The target is a CASTOR ACT domain-containing protein from Intestinibaculum porci, possibly just one domain of it, and the binder is a nanobody. All structures and outcomes here come from comparing computer predictions, and none is measured.

Target sequence: MNINLIPDLMSVSTIADPSEVDFSQPYTFLSVSKENMTLICPMDYTPEHTILREDGWKGFKFADTLYTCNAGALSTISSVLDEAGIPIIMTSDVNMDYIFLKEEHFTKALYTLEQNGCKITNEMGDTTA

Starting nanobody: QVQLVESGGGLVQAGGSLRLSCAASGATSSIRSVTWFRQAPGKEREFVAAVILRLGDTTYLPSVKGRFTISRDNAKNTVYLQMSSLKPEDTAVYYCGGSKLFVALDPDGIDYWGQGTQVTVSS

Here is the predicted structure of the unmutated complex.
């Protein structure tokens, strides 16, 4: 199963005013509840005014599979990372699932996923680091 | 064929420093990560530090974190292990391993091994 790395270092923040969010940017996720408005986006595009802000998140994306042949992909990945003691945030769009985790867990997460049969690619990142 | 060669080992007093090198040659484009291991007499190979070559991300054995630094020079196909504040328990043969995996944290993930270099820390 293929997992792609999101090249940007991400921020997870609580905000009060969604008008400050640049929704034209890729990898921008907003969750709105009665209690909170939570934004996940690249650090460079995080609004100036946040209630809480936590930087240093790494992102993984993979194709969403709704049914039996690939239905286990998100369940397997989340279970494997949980067993390794790695906290995650999960979200989805219509075609992709996303997992975010703190950069301190990044190397352990990569190895854990590869040992469990995942193929990890950096096709969206800078290849000249 | 990939060849890894370690260098920089030797005898050092406790509290001293050494810099190990792992120079890669041959078909090195297949190597995606480099990991240092060490093996003391009568013990199994122990993970020390790893670096993801394309990303630069690193991880360390907890007992060496803050004392050892792994780094890369991709232009020279060389990975370094800077060891500082050395202790007698750091005495071991140090091996570098190259992996086709994004990162390898145990010996089973290593595709290419160096010959090893002896580090001896006297009290």
């Amino acid at each position: 199963m293929n997992i792609n790395l999101i090249p940007d270092l991400m921020s997870v923040s609580t905000i009060a005013d969604p008008s400050e969010v640049d929704f034209s940017q890729p990898y921008t996720f907003l969750s709105v509840s009665k209690e909170n408005m939570t934004l996940i986006c690249p650090m460079d595009y995080t609004p100036e005014h946040t209630i809480l802000r936590e930087d240093g998140w790494k992102g993984f994306k993979f194709a969403d599979t709704l049914y039996t042949c690939n239905a286990g992909a998100l369940s397997t990945i989340s279970s494997v990372l949980d067993e390794a003691g790695i906290p995650i945030i999960m979200t989805s769009d219509v075609n992709m699932d996303y997992i975010f985790l703190k950069e301190e867990h990044f190397t352990k997460a990569l190895y854990t996923l590869e040992q469990n049969g995942c193929k990890i690619t950096n096709e969206m990142g800078d290849t000249t680091a | 064929q990939v060849q890894l060669v370690e260098s920089g080992g030797g005898l050092v007093q406790a509290g001293g420093s050494l810099r190990l090198s792992c120079a890669a040659s041959g078909a090195t484009s297949s190597i995606r990560s480099v990991t240092w291991f060490r093996q003391a007499p009568g013990k199994e190979r122990e993970f020390v530090a790893a670096v993801i070559l394309r990303l630069g991300d690193t991880t360390y054995l907890p007992s060496v974190k803050g004392r050892f630094t792994i780094s890369r020079d991709n232009a020279k196909n060389t990975v370094y292990l800077q060891m500082s504040s050395l202790k007698p328990e750091d005495t071991a043969v140090y091996y570098c391993g190259g992996s086709k995996l994004f990162v390898a944290l145990d010996p089973d993930g290593i595709d290419y091994w160096g010959q090893g270099t002896q580090v001896t820390v006297s009290s």

Residues are numbered sequentially along each chain, with no antibody numbering scheme. The nanobody sits against a target helix and its neighboring strands. In CDR3, L101, F102, V103, L105 and D106 cover a patch that includes the target's L5, L110, Y111, E114 and I120. In CDR2, L55, D57 and T59 meet the target's F106, K58 and T107, while R32 of CDR1 hydrogen-bonds to the backbone of target I120.

Every swap is made in the nanobody, and each mutant is compared with its parent, the best design up to that point.

## Positions 54 and 109

Q: R54 only grazes target N122, and G109 only grazes target Y111. What do R54Y and G109I do?

A: The mutant ranks far lower and has no dependable pose. Such light contacts explain little, though isoleucine may restrict a backbone shape that glycine allows.

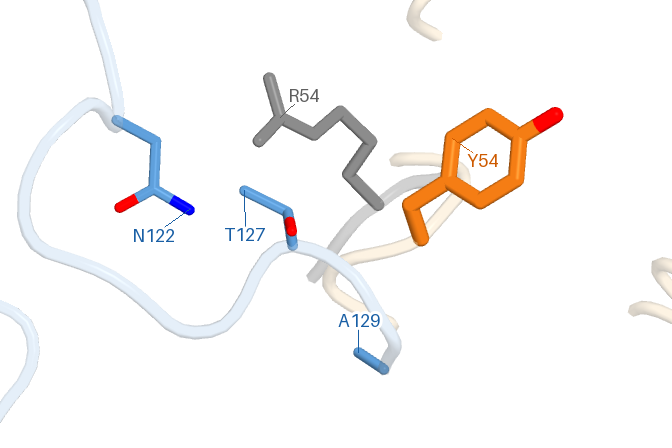
R54Y laid onto the parent's pose near target N122, T127 and A129, with the old side chain gray, the new one orange and target residues blue. In every panel, a dashed line is a polar contact in that particular model; the text follows the consensus of the predictions, so the two can differ.

## Two histidines

Q: V103 packs against the target's T107, L110 and Y111, while R54 brushes its N122. How does R54H with V103H fare?

A: It comes out far behind in the prediction, with its placement uncertain. A polar ring may fit poorly in valine's largely hydrophobic niche, but either swap could be responsible.

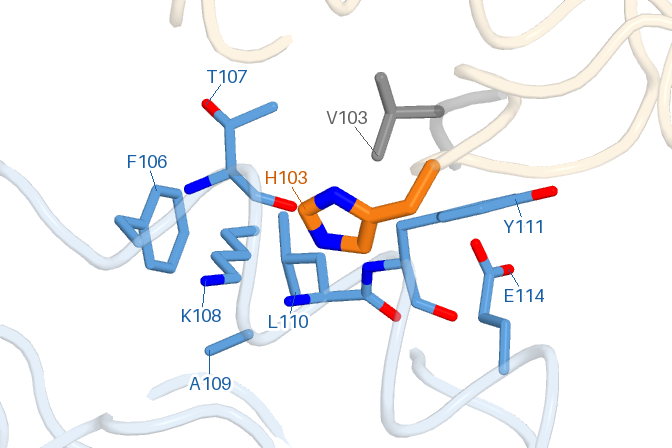
V103H overlaid on the parent's pose, near target T107, L110, Y111 and E114.

## Two CDR3 leucines

Q: L101 rests on target E114, and L105 on target Y111. What follows from L101R and L105M?

A: The modelled interaction gets weaker, and the pose is unreliable. Arginine could in principle pair with glutamate, but any such benefit may be outweighed by a more flexible methionine against the tyrosine.

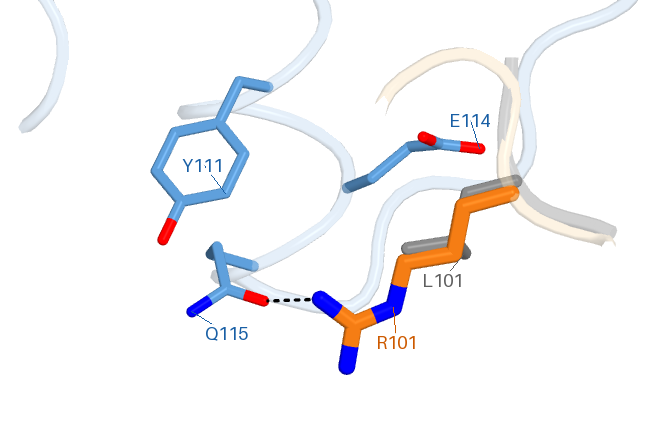
L101R beside target Y111, E114 and Q115.

## Aspartate at 54, leucine at 103

Q: What if R54D reverses the charge at the fringe of target N122, while V103L enlarges the side chain on target T107, L110 and Y111?

A: Predicted binding is much weaker, and no convincing arrangement emerges. Crowding at 103 and the new charge are both possible causes.

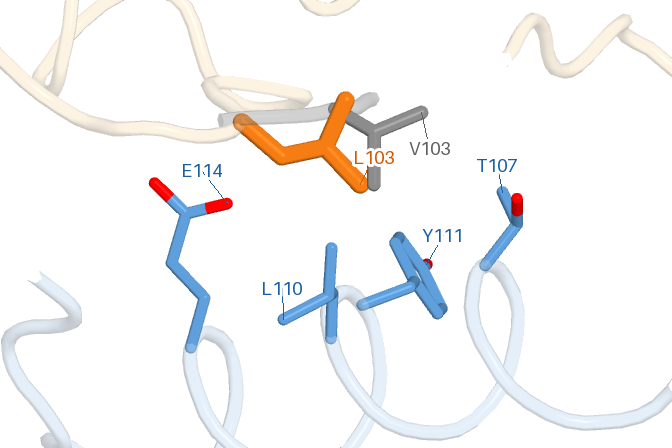
V103L among target T107, L110, Y111 and E114.

## Isoleucine at 55, tyrosine at 101

Q: L55 lies against target F106, and L101 against target E114. How do L55I and L101Y compare with the parent?

A: The pair ranks much lower and cannot be placed with confidence. The shifted branch at 55 or the bulky ring at 101 might disturb the fit.

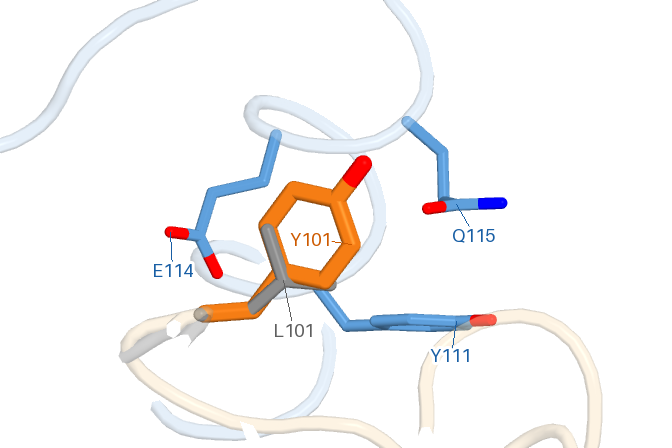
L101Y superimposed on the parent's pose, near target Y111, E114 and Q115.

## Isoleucine at 55, glutamine at 101

Q: With the same leucines on target F106 and E114, what do L55I and L101Q do?

A: This mutant comes out ahead in the prediction and becomes the parent. Q101 still packs on E114, while I55 lightly touches the target's L5, F106, L110 and N122. Target T107 gains packing from I52 and a backbone hydrogen bond with T58. The nanobody's D57, V103 and D106 lose their packing on F106, T107 and Y111, respectively.

Only position 101 differs from the previous mutant, so glutamine is favored over tyrosine there, probably because a flexible polar chain suits the neighboring glutamate. Whether L55I itself helps is unresolved.

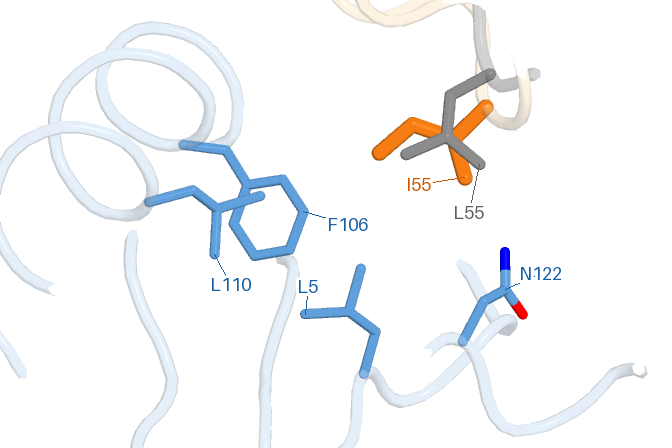
L55I near target L5, F106, L110 and N122.

## Position 59

Q: T59 packs against target T107. What is the effect of T59D?

A: The mutant is predicted to bind more tightly, and D59 is carried forward. It packs on T107 just as threonine does, so the contacts leave the gain unexplained. The nearby positive charge of target K108 might favor an acid, although no salt bridge appears.

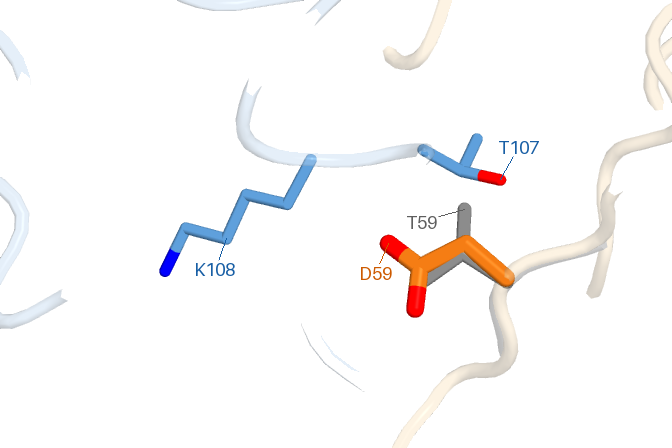
T59D beside target T107 and K108.

## Serine at 54, lysine at 101

Q: In this parent, R54 packs on target N122 and Q101 on target E114. What about R54S with Q101K?

A: The modelled interaction gets stronger, and both swaps join the parent. S54 hardly reaches N122, K101 keeps the packing on E114, and D106 again rests against target Y111. Lysine plausibly complements the glutamate's charge, and serine may relieve the edge of a long side chain, but their contributions cannot be separated.

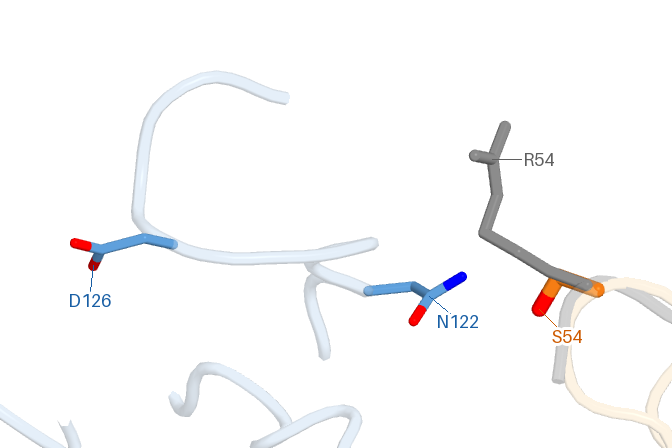
R54S near target N122 and D126.

## Position 102

Q: F102 nestles against the target's L5, L110 and I120, and its backbone hydrogen-bonds to target E114. What happens with F102G?

A: The mutant falls far behind in the prediction, without a trustworthy pose. Removing the ring probably leaves a hydrophobic hollow unfilled and loosens the loop, which marks F102 as a likely anchor.

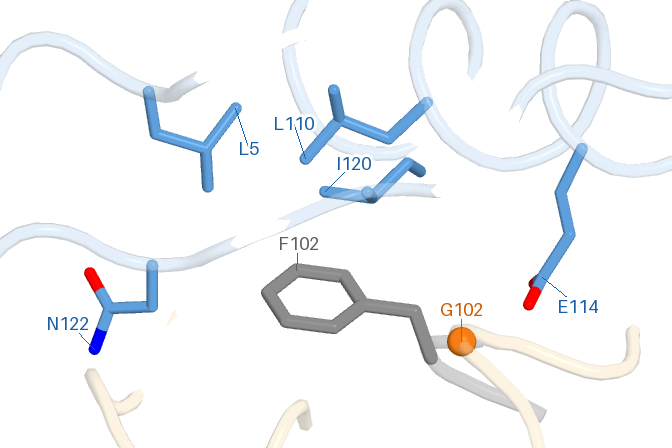
F102G laid onto the parent's pose, facing target L5, L110, E114 and I120.

## Positions 32 and 57

Q: R32 hydrogen-bonds to the backbone of target I120. D57 forms a salt bridge with target K58 but also lies near the like-charged target E103. How do R32W and D57T fare?

A: Together they rank far lower. W32 packs on the target's D126, T127 and T128, and F102 also reaches T128. T57 just skims target F106 and T107, and T58 loses its hydrogen bond to T107. The new packing on the target's tail apparently cannot repay the lost hydrogen bonds and salt bridge.

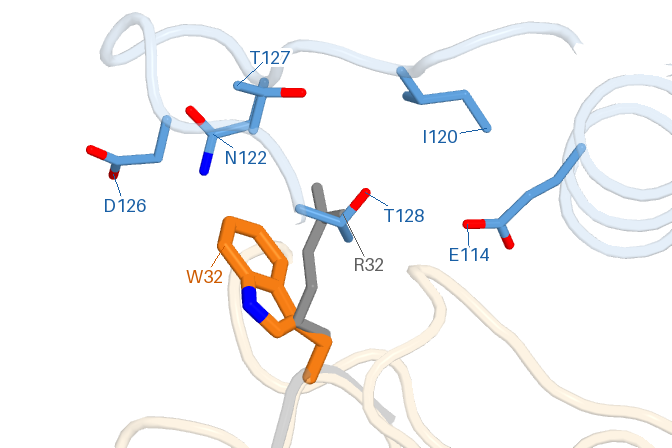
R32W with target I120, D126, T127 and T128.

## Glycine at 105

Q: L105 leans on target Y111. What does L105G do?

A: Predicted binding weakens greatly, and the pose becomes doubtful. Glycine has no side chain to cover the tyrosine ring and adds flexibility, so this contact probably matters.

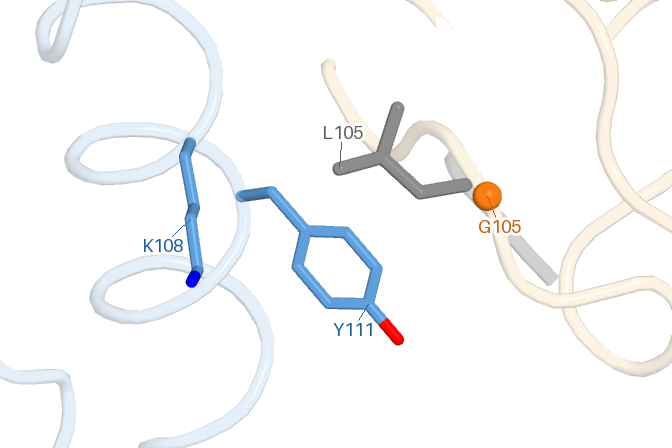
L105G overlaid on the parent's pose, near target K108 and Y111.

## Leucine at 103

Q: V103 now packs on target L110 and Y111, with a backbone hydrogen bond to target E114. How does V103L do alone?

A: It ranks lower. L103 keeps the hydrogen bond but packs on target T107 in place of L110 and Y111. D57 gains packing on target F106, and D59 hydrogen-bonds to T107 while T58 stops doing so. The longer side chain seems unable to settle where valine fits.

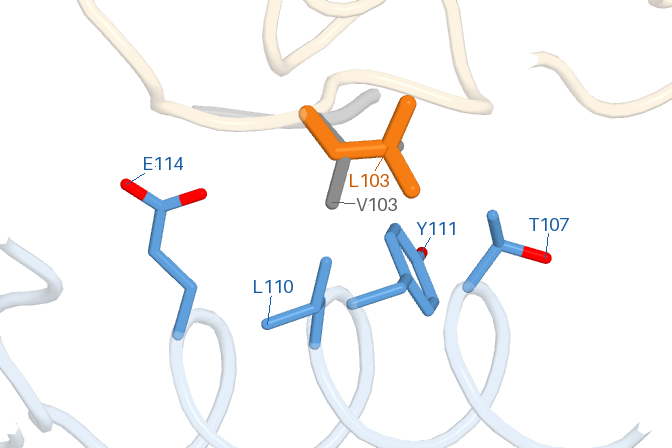
V103L with target T107, L110, Y111 and E114.

## Position 52

Q: I52 packs against target T107. What comes of I52P?

A: The modelled interaction gets much weaker, with no clear docking arrangement. Proline lacks a backbone NH and restricts the chain, so it may distort CDR2 as well as alter the packing.

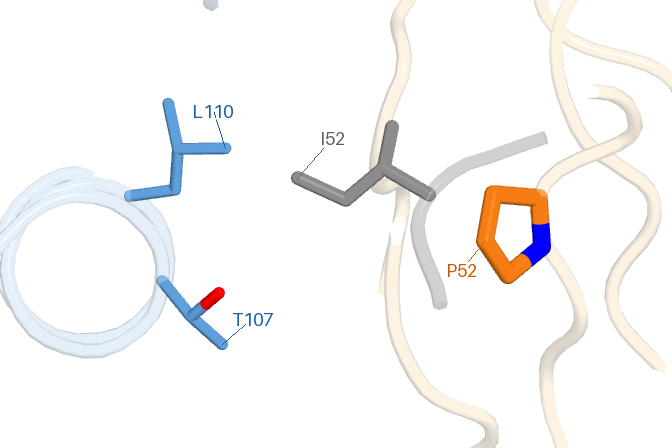
I52P near target T107 and L110.

## Leucines at 52 and 103

Q: I52 touches target T107, and V103 touches target L110, Y111 and E114. What if I52L and V103L come together?

A: The mutant comes out far behind in the prediction, and its position is uncertain. Since V103L alone costs less, I52L appears to add to the loss. Both sites may prefer side chains that branch close to the backbone.

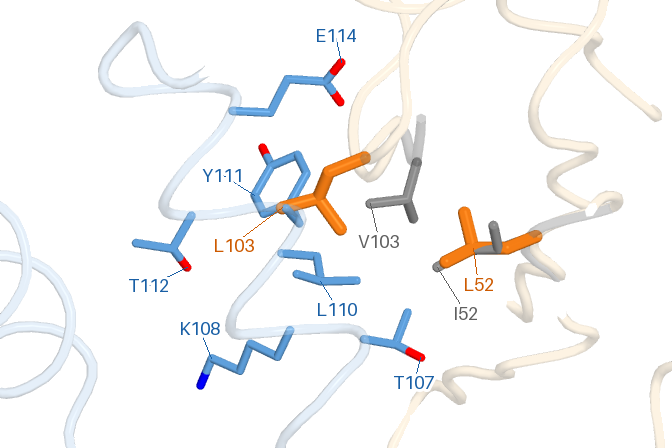
V103L and I52L superimposed on the parent's pose, by target T107, L110, Y111 and E114.

## Positions 104 and 106

Q: A104 brushes target Y111, while D106 both packs on it and hydrogen-bonds to it. What do A104V and D106E do?

A: They rank much lower and yield no reliable pose. Both add bulk around the tyrosine, so valine may crowd it, or glutamate may overshoot the hydrogen bond.

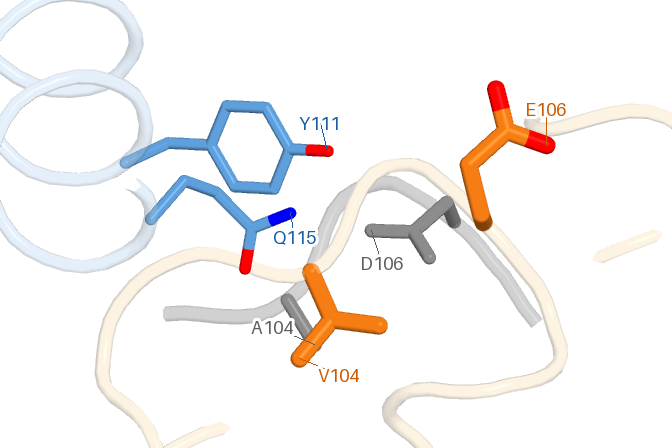
D106E and A104V laid onto the parent's pose, near target Y111 and Q115.

## Isoleucine at 105

Q: How does L105I, which only moves a branch, affect the leucine site on target Y111?

A: The mutant is predicted to bind far more weakly. I105 still packs on Y111. R32 gains a salt bridge with target E114, D57 packs on target F106 and V103 on target T107, but T58 loses its hydrogen bond to T107. These contacts do not readily explain so large a drop, though the different branching may shift the loop.

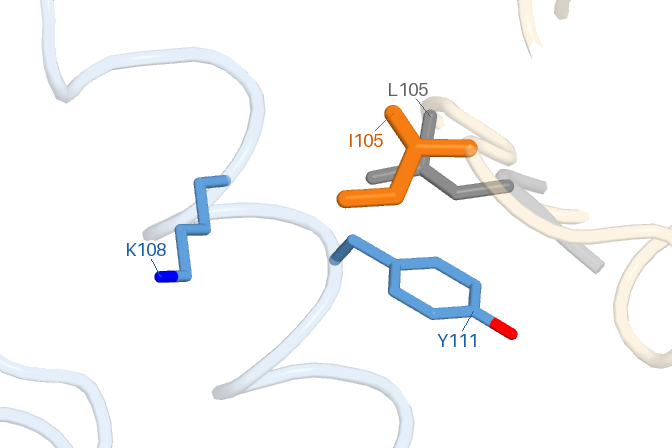
L105I beside target K108 and Y111.

## Positions 59 and 105

Q: D59 sits on target T107, and L105 on target Y111. What is the result of D59E with L105V?

A: The prediction puts this mutant far behind and gives no firm pose. Valine branches as isoleucine does, so L105V is a reasonable suspect, but the longer acid at 59 may contribute.

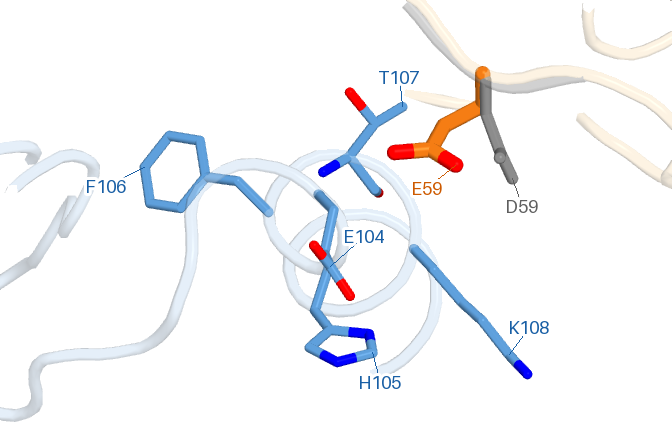
D59E overlaid on the parent's pose, near target E104, T107 and K108.

## What this target wants

The best design overall is the mutant that adds R54S and Q101K. Relative to the start it carries R54S, L55I, T59D and L101K, ranks far higher and has a confidently predicted interface.

Final nanobody: QVQLVESGGGLVQAGGSLRLSCAASGATSSIRSVTWFRQAPGKEREFVAAVILSIGDTDYLPSVKGRFTISRDNAKNTVYLQMSSLKPEDTAVYYCGGSKKFVALDPDGIDYWGQGTQVTVSS

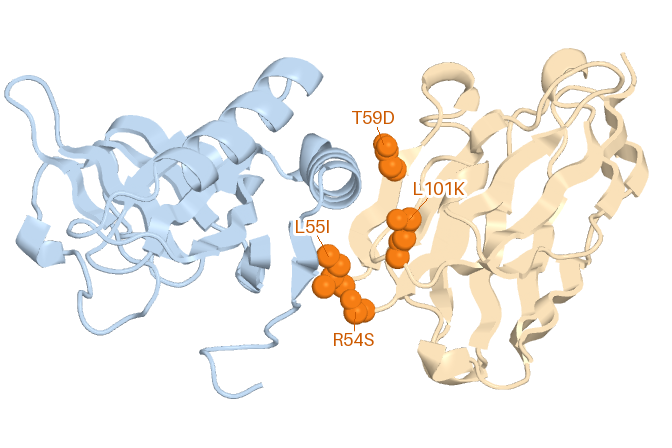
The final complex, with the target pale blue, the nanobody pale orange and the side chains that differ from the start as orange spheres.

The predictions favor a closely fitted hydrophobic core in CDR3: an aromatic F102 against the target's L5, L110 and I120, a compact V103 on its L110 and Y111, and leucine specifically at 105 on Y111. Backbone hydrogen bonds from 102 and 103 to target E114, and D106's hydrogen bond to Y111, complete this patch.

In CDR2, the favored design has I52 and D59 on target T107, T58 hydrogen-bonded to it, and I55 on target L5 and F106. D57's salt bridge to target K58 and R32's bond to target I120 look worth keeping, though they are only tested together.

The gains come around the core: aspartate at 59 and, in paired swaps, glutamine or lysine at 101 beside target E114, with isoleucine at 55 and a small serine at 54. The predictions disfavor glycine at 102 or 105, proline at 52 and tyrosine at 101. They also disfavor seemingly mild changes of shape, such as leucine at 103 or isoleucine at 105.